Biochemist: How does a binder grip a surface where exposed hydrophobic side chains lie among carboxylates that prefer to stay in water? That is the problem on this bacterial DUF2283 domain-containing protein, and our starting point is a helical minibinder of 91 residues.

The target sequence is: MAAKLAFQYDREADILHIITSRPPYPEQETEELGDDVIARLNPETGDVESLEVLFFSTRLLRTDLFELPVTADLHRAD

The starting binder is: SKKKLKKIKKLAKKLALTTKDKKKYVKTLRELFDLLADLYDKFSGNADLRRKFNESVDILNSHDDDDYEGVSDDLIDFMFKAAMRHYKAIQ

Structural biologist: All the structures and binding changes here are computed predictions, not laboratory measurements. The site consists mostly of strands and loops, and the binder meets it mainly with helices 1 and 4.

Biochemist: Does K13R with K81R strengthen the starting binder's hold?

Structural biologist: No, predicted binding gets far weaker. Binder Lys13, in helix 1, forms salt bridges with target Glu32 and Asp36, while binder Lys81, in helix 4, pairs with target Asp10. Arginine keeps the charge, yet the variant cannot be placed reliably. Its broader tip may fit poorly at either position.

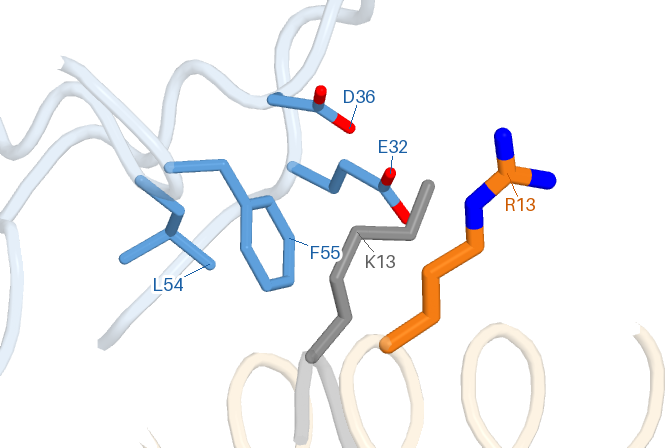
K13R is overlaid on the earlier pose near target Glu32 and Asp36, with the old side chain gray, the new one orange and target residues blue. Throughout, dashed lines are the polar contacts of just the one model drawn; only those that persist from model to model count as bonds in the text.

Biochemist: Does D73E with Y87E sacrifice binding strength?

Structural biologist: Yes, a great deal in the prediction, with no dependable arrangement left. In binder helix 4, Asp73 only grazes target Pro26, but Tyr87 rests against target Phe55. Trading that ring for a carboxylate near an acidic surface is the likelier culprit.

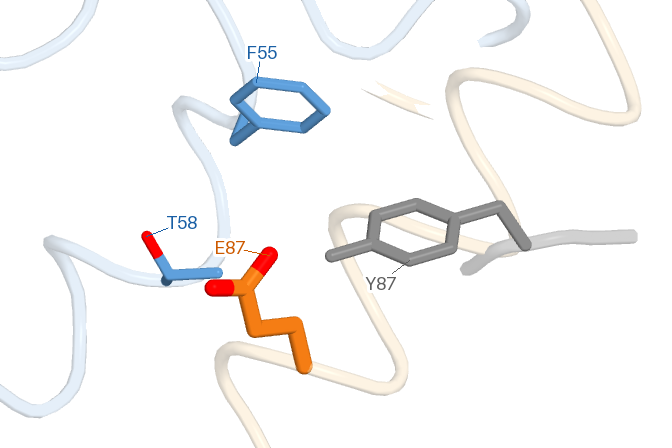
Y87E is overlaid on the earlier pose beside target Phe55 and Thr58.

Biochemist: Does the variant with K9I, A12L, K20M and K88I hold on more tightly?

Structural biologist: Seemingly not; its modelled grip loosens greatly and its position becomes uncertain. It gives up the salt bridges from binder Lys9 and Lys20 to target Asp36 and Glu29, and binder Lys88's hydrogen bond to target Tyr9. It also enlarges binder Ala12 beside target Phe55, so I cannot assign blame.

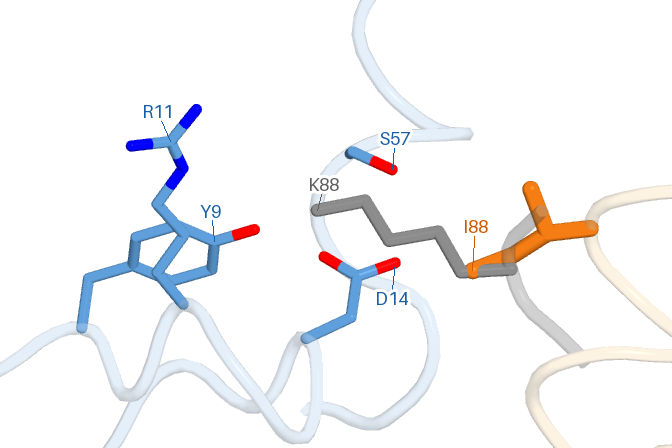
K88I is shown with target Tyr9, Arg11, Asp14 and Ser57.

Biochemist: Sort K20F with R85Q into one of three bins: stronger binder, weaker binder, or no change.

Structural biologist: Stronger binder, as predicted, and it becomes the running best. In a binder loop, Phe20 exchanges lysine's salt bridge for packing against target Pro26 and Glu27; aromatic rings often sit well on proline. In helix 4, where Arg85 only brushed target Glu12, Gln85 hydrogen-bonds to its backbone. Binder Lys81 also switches its salt bridge from target Asp10 to Glu12. Either substitution could supply the gain.

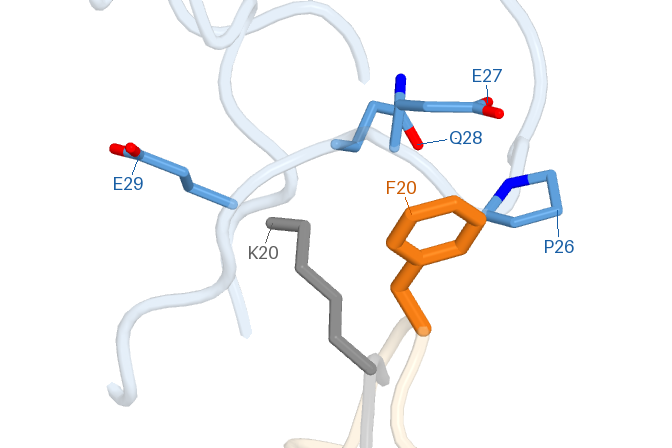
K20F is shown with target Pro26, Glu27, Gln28 and Glu29.

Biochemist: Does adding K9L and M84I strengthen that hold?

Structural biologist: No, computed binding gets far weaker, with no trustworthy placement. Binder Lys9 and Met84 both touch target Phe55 in the running best. Leucine cannot keep the salt bridge to target Asp36, and branched isoleucine may not reproduce flexible methionine's fit against target Ala13 and Phe55.

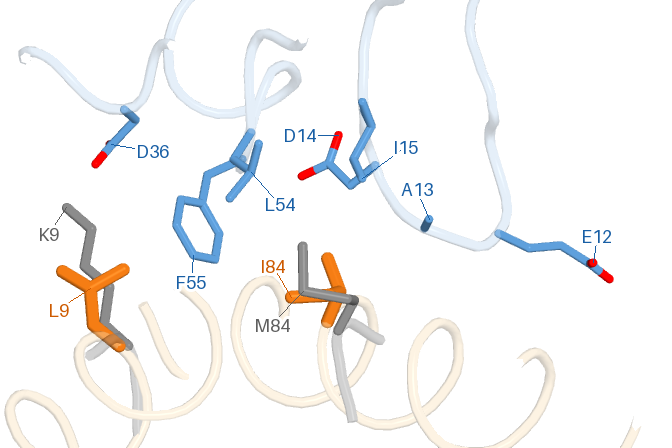
M84I and K9L are overlaid on the earlier pose near target Ala13, Asp36 and Phe55.

Biochemist: Does T19R with M84F sacrifice strength?

Structural biologist: Yes, the predicted loss is large. Binder Phe84 still touches target Ala13 and Phe55, as methionine did. But Arg19, in the binder loop, loses threonine's hydrogen bond to the target Gln28 backbone and finds no lasting partner. Binder Leu17 also loses its contacts with target Thr30 and Glu32, including a backbone hydrogen bond. That stretch may have shifted, and new contacts from binder Phe20 to target Pro24 and Tyr25 do not compensate.

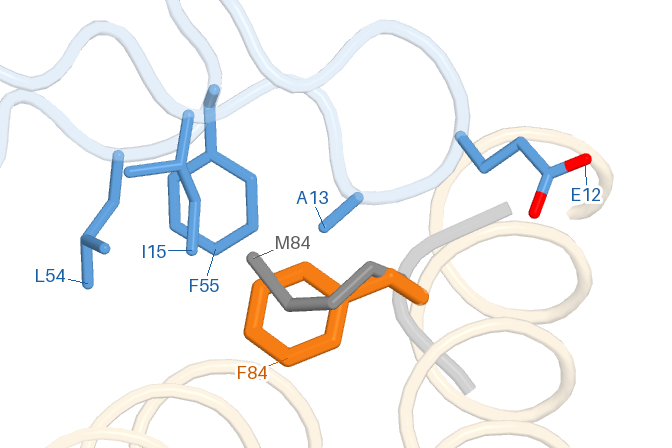
M84F is shown with target Ala13, Ile15 and Phe55.

Biochemist: Does the F80W and Q85H variant hold on more tightly?

Structural biologist: Seemingly not; its predicted grip is far looser and its orientation unresolved. Binder Phe80, in helix 4, lies against target Ile15, where tryptophan may be too bulky. Histidine might also miss the bond that binder Gln85 makes to the target Glu12 backbone.

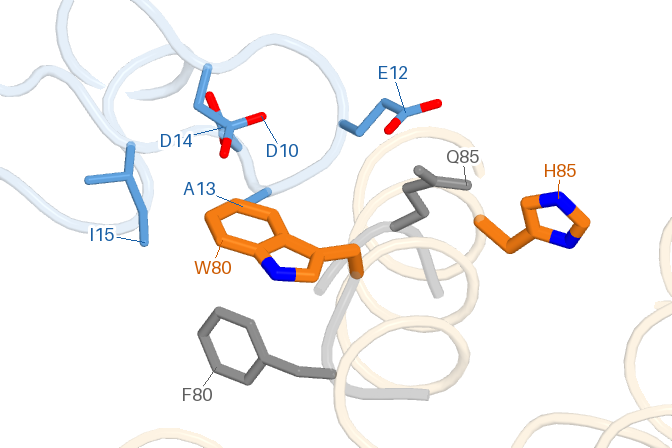
F80W and Q85H are overlaid on the earlier pose near target Glu12, Ala13 and Ile15.

Biochemist: Which bin takes K13F with F20V: stronger, weaker or unchanged?

Structural biologist: Weaker, by a wide predicted margin, with no settled binding geometry. Binder Lys13 offers both a charge for target Glu32 and Asp36 and a hydrocarbon stem for target Leu54 and Phe55. Phenylalanine lacks the charge, while valine at binder position 20 may fall short of target Pro26.

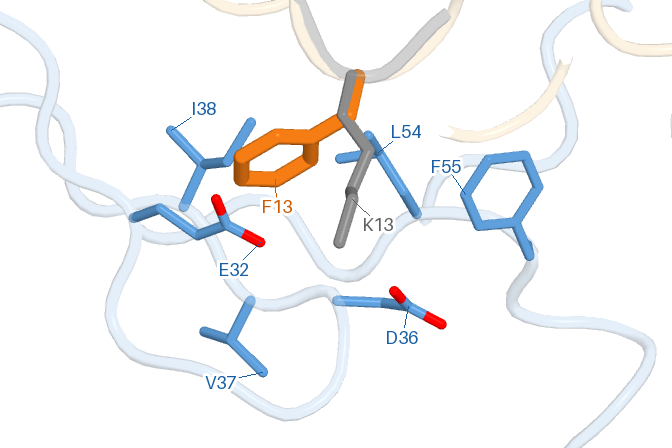
K13F is overlaid on the earlier pose near target Glu32, Asp36, Leu54 and Phe55.

Biochemist: Does F80D with K88R strengthen the hold?

Structural biologist: No, binding is expected to be far weaker, and the new contacts cannot be read. Binder Lys88, in helix 4, only skims the target in the running best. I suspect the aspartate more, since it replaces a ring against target Ile15 with a charge that is costly to bury.

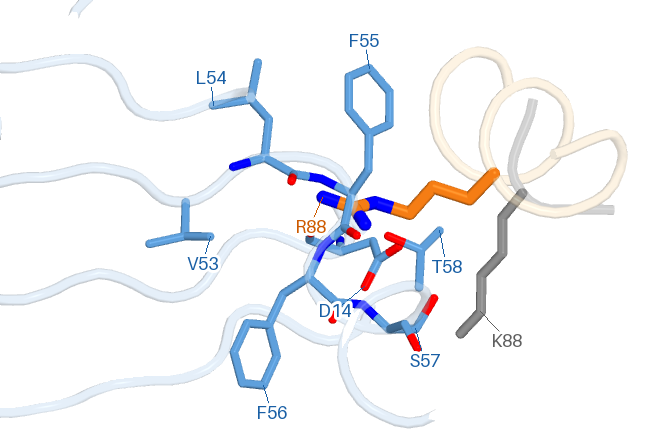
K88R is overlaid on the earlier pose near target Asp14, Phe55 and Ser57.

Biochemist: Does A16L with K88Y sacrifice strength?

Structural biologist: Yes, predicted strength falls steeply, and no clear complex emerges. Binder Ala16, in helix 1, sits against target Leu54, where leucine might be too long. Tyrosine could instead be awkward at binder position 88; this pair cannot separate the two.

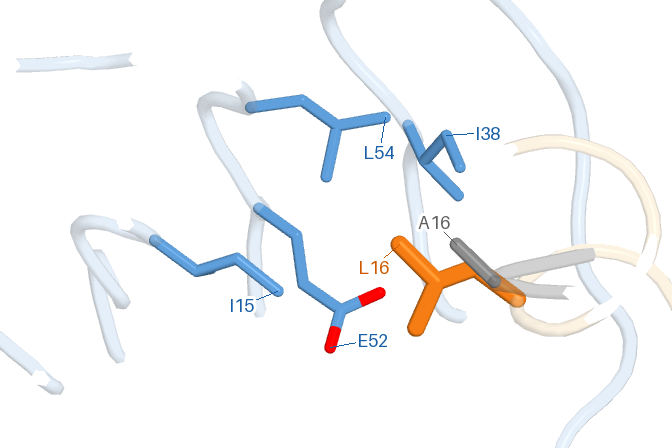
A16L is shown with target Ile15, Ile38, Glu52 and Leu54.

Biochemist: Does the K9F and K13F variant hold on more tightly?

Structural biologist: Seemingly not; its computed grip loosens sharply, leaving its placement in doubt. Both binder lysines touch target Phe55, but both also pair with target Asp36. Extra aromatic surface apparently cannot replace that combination.

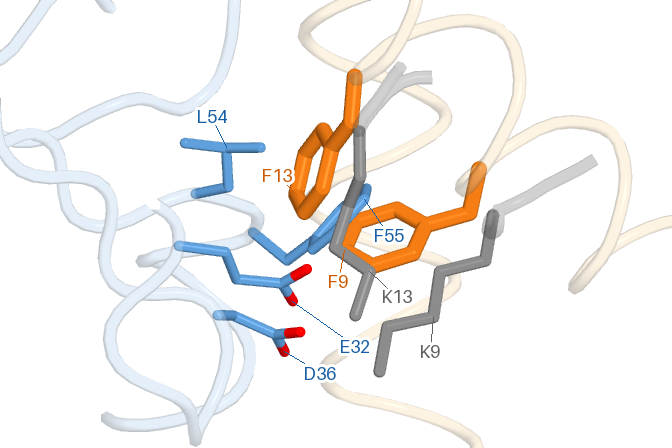
K13F and K9F are overlaid on the earlier pose near target Glu32, Asp36 and Phe55.

Biochemist: Where do you sort L17K with Q85R: stronger, weaker or unchanged?

Structural biologist: Much weaker in the prediction, with no reliable fit. Binder Leu17, in helix 1, nestles against target Thr30, Glu31, Glu32 and Ile38. Despite the nearby acids, that spot may need a nonpolar side chain. Restoring binder Arg85 also removes the glutamine that bonds to the target Glu12 backbone.

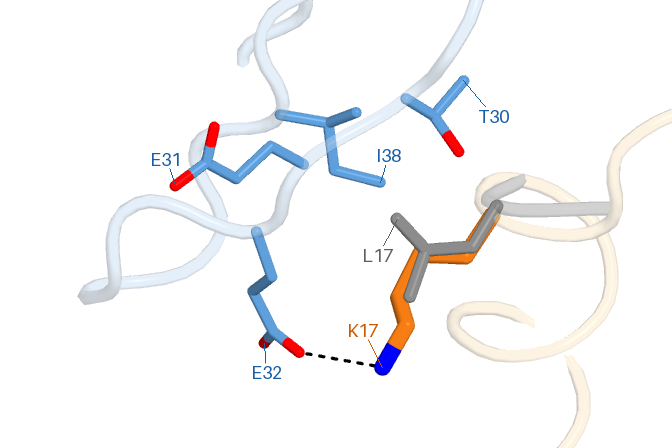
L17K is shown with target Thr30, Glu31, Glu32 and Ile38.

Biochemist: Do A12L, L32I, E69K and K88L together strengthen the hold?

Structural biologist: No, modelled binding gets far weaker, and the binder finds no definite seat. Beforehand, binder Ala12 touches target Phe55 and binder Lys88 makes only glancing contacts. The binder's Leu32, in helix 2, and Glu69, in a loop, have no consistent target partner. The contacts do not explain this loss.

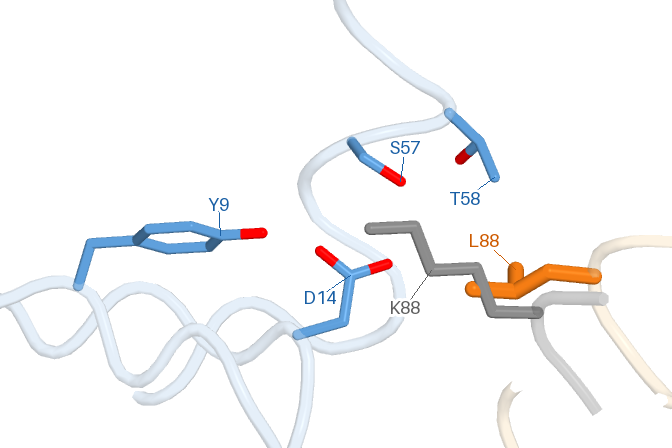
K88L is shown with target Tyr9, Asp14, Ser57 and Thr58.

Biochemist: Does L17M with K88L sacrifice strength?

Structural biologist: No, predicted strength improves, and both join K20F and R85Q in the running best. Binder Met17 keeps leucine's partners, including the backbone hydrogen bond to target Thr30. Binder Leu88 now lies against target Asp14 and Phe55, although binder Ala12 loses its packing with that ring. Better hydrophobic coverage may help, but neither substitution is tested alone.

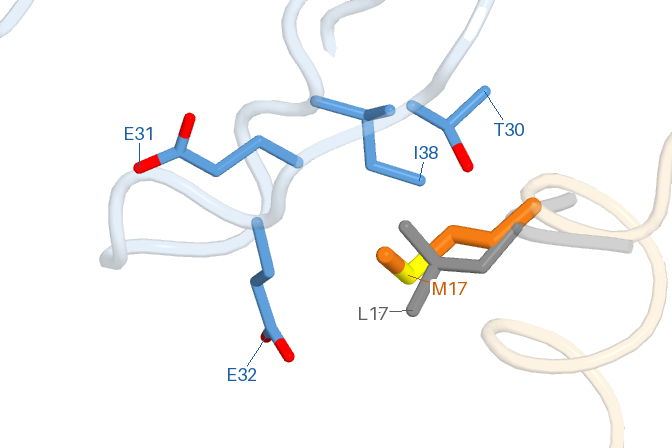
L17M is shown with target Thr30, Glu31, Glu32 and Ile38.

Biochemist: Does the variant adding K9R, A16V, M17T and Q85K hold on more tightly?

Structural biologist: Seemingly not; its predicted grip loosens greatly, without a credible docking position. Threonine has less reach than binder Met17 toward target Ile38, and lysine may lose binder Gln85's hydrogen bond. The binder side chains facing target Asp36 and Leu54 change too, so the cause stays open.

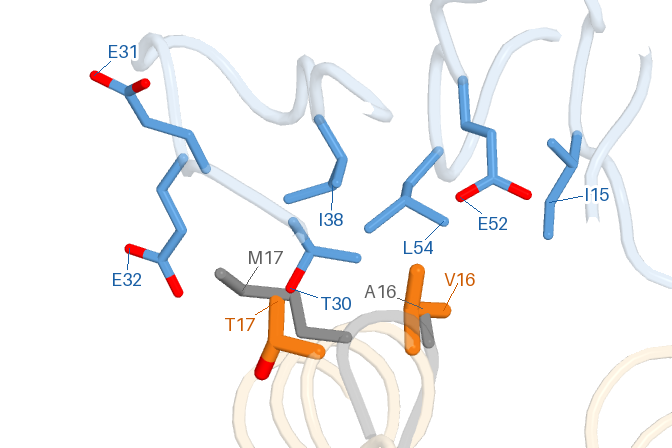
M17T and A16V are shown with target Thr30, Glu32, Ile38 and Leu54.

Biochemist: Sort A12L, A16V, E69K and V71F together: stronger, weaker or unchanged?

Structural biologist: Stronger, by prediction, and all four enter the running best. Binder Leu12 meets target Phe55, which alanine hardly reached. Binder Val16 keeps target Leu54, adds Ile38 and makes a backbone hydrogen bond with target Arg40. Binder Phe20 moves from target Glu27 toward Pro24 and Tyr25, while the salt bridge to target Glu32 and the hydrogen bond to target Thr30 disappear. The binder's loop residues Lys69 and Phe71 make no persistent target contact, so I infer that fuller packing along helix 1 drives the gain.

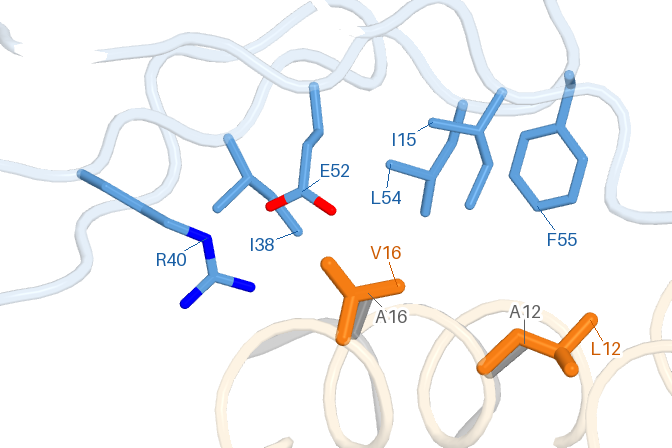
A16V and A12L are shown with target Ile38, Arg40, Leu54 and Phe55.

Biochemist: Which design is best overall?

Structural biologist: That one, predicted to bind far better than the start, with a confidently modelled interface. It carries A12L, A16V, L17M, K20F, E69K, V71F, R85Q and K88L. Several also appear in losing variants, so a poor combination does not condemn each member.

Its sequence is: SKKKLKKIKKLLKKLVMTTFDKKKYVKTLRELFDLLADLYDKFSGNADLRRKFNESVDILNSHDDDDYKGFSDDLIDFMFKAAMQHYLAIQ

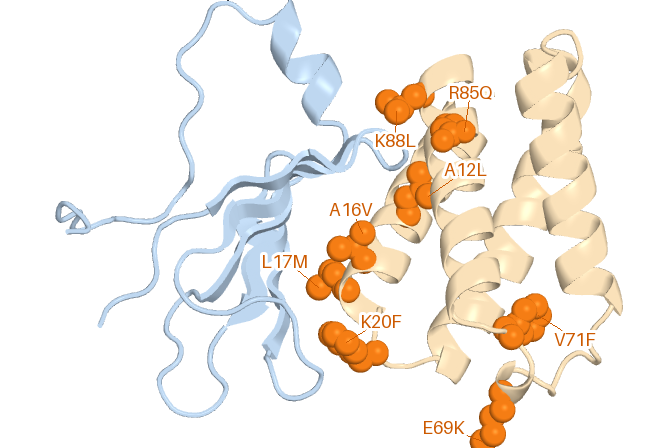
The whole final complex shows the target in pale blue and the binder in pale orange, with side chains that differ from the start as orange spheres.

Biochemist: So what does this target want from a binder?

Structural biologist: The predictions favor hydrophobic packing bordered by polar partners. On binder helix 1, that means Leu12, Val16 and Met17 covering target Phe55, Leu54 and Ile38, with Lys9 and Lys13 pairing with target Asp36. An aromatic ring at binder position 20 suits the target loop from Pro24 to Pro26. On helix 4, they favor Phe80, Met84 and Tyr87 against target Ala13, Ile15 and Phe55, binder Leu88 beside target Asp14, and binder Lys81 and Gln85 engaging target Glu12.

They disfavor variants that replace binder Lys9 or Lys13, put charges at positions 17, 80 or 87, or add bulkier rings at 80 or 84. Because every variant combines substitutions, each of those warnings remains an inference.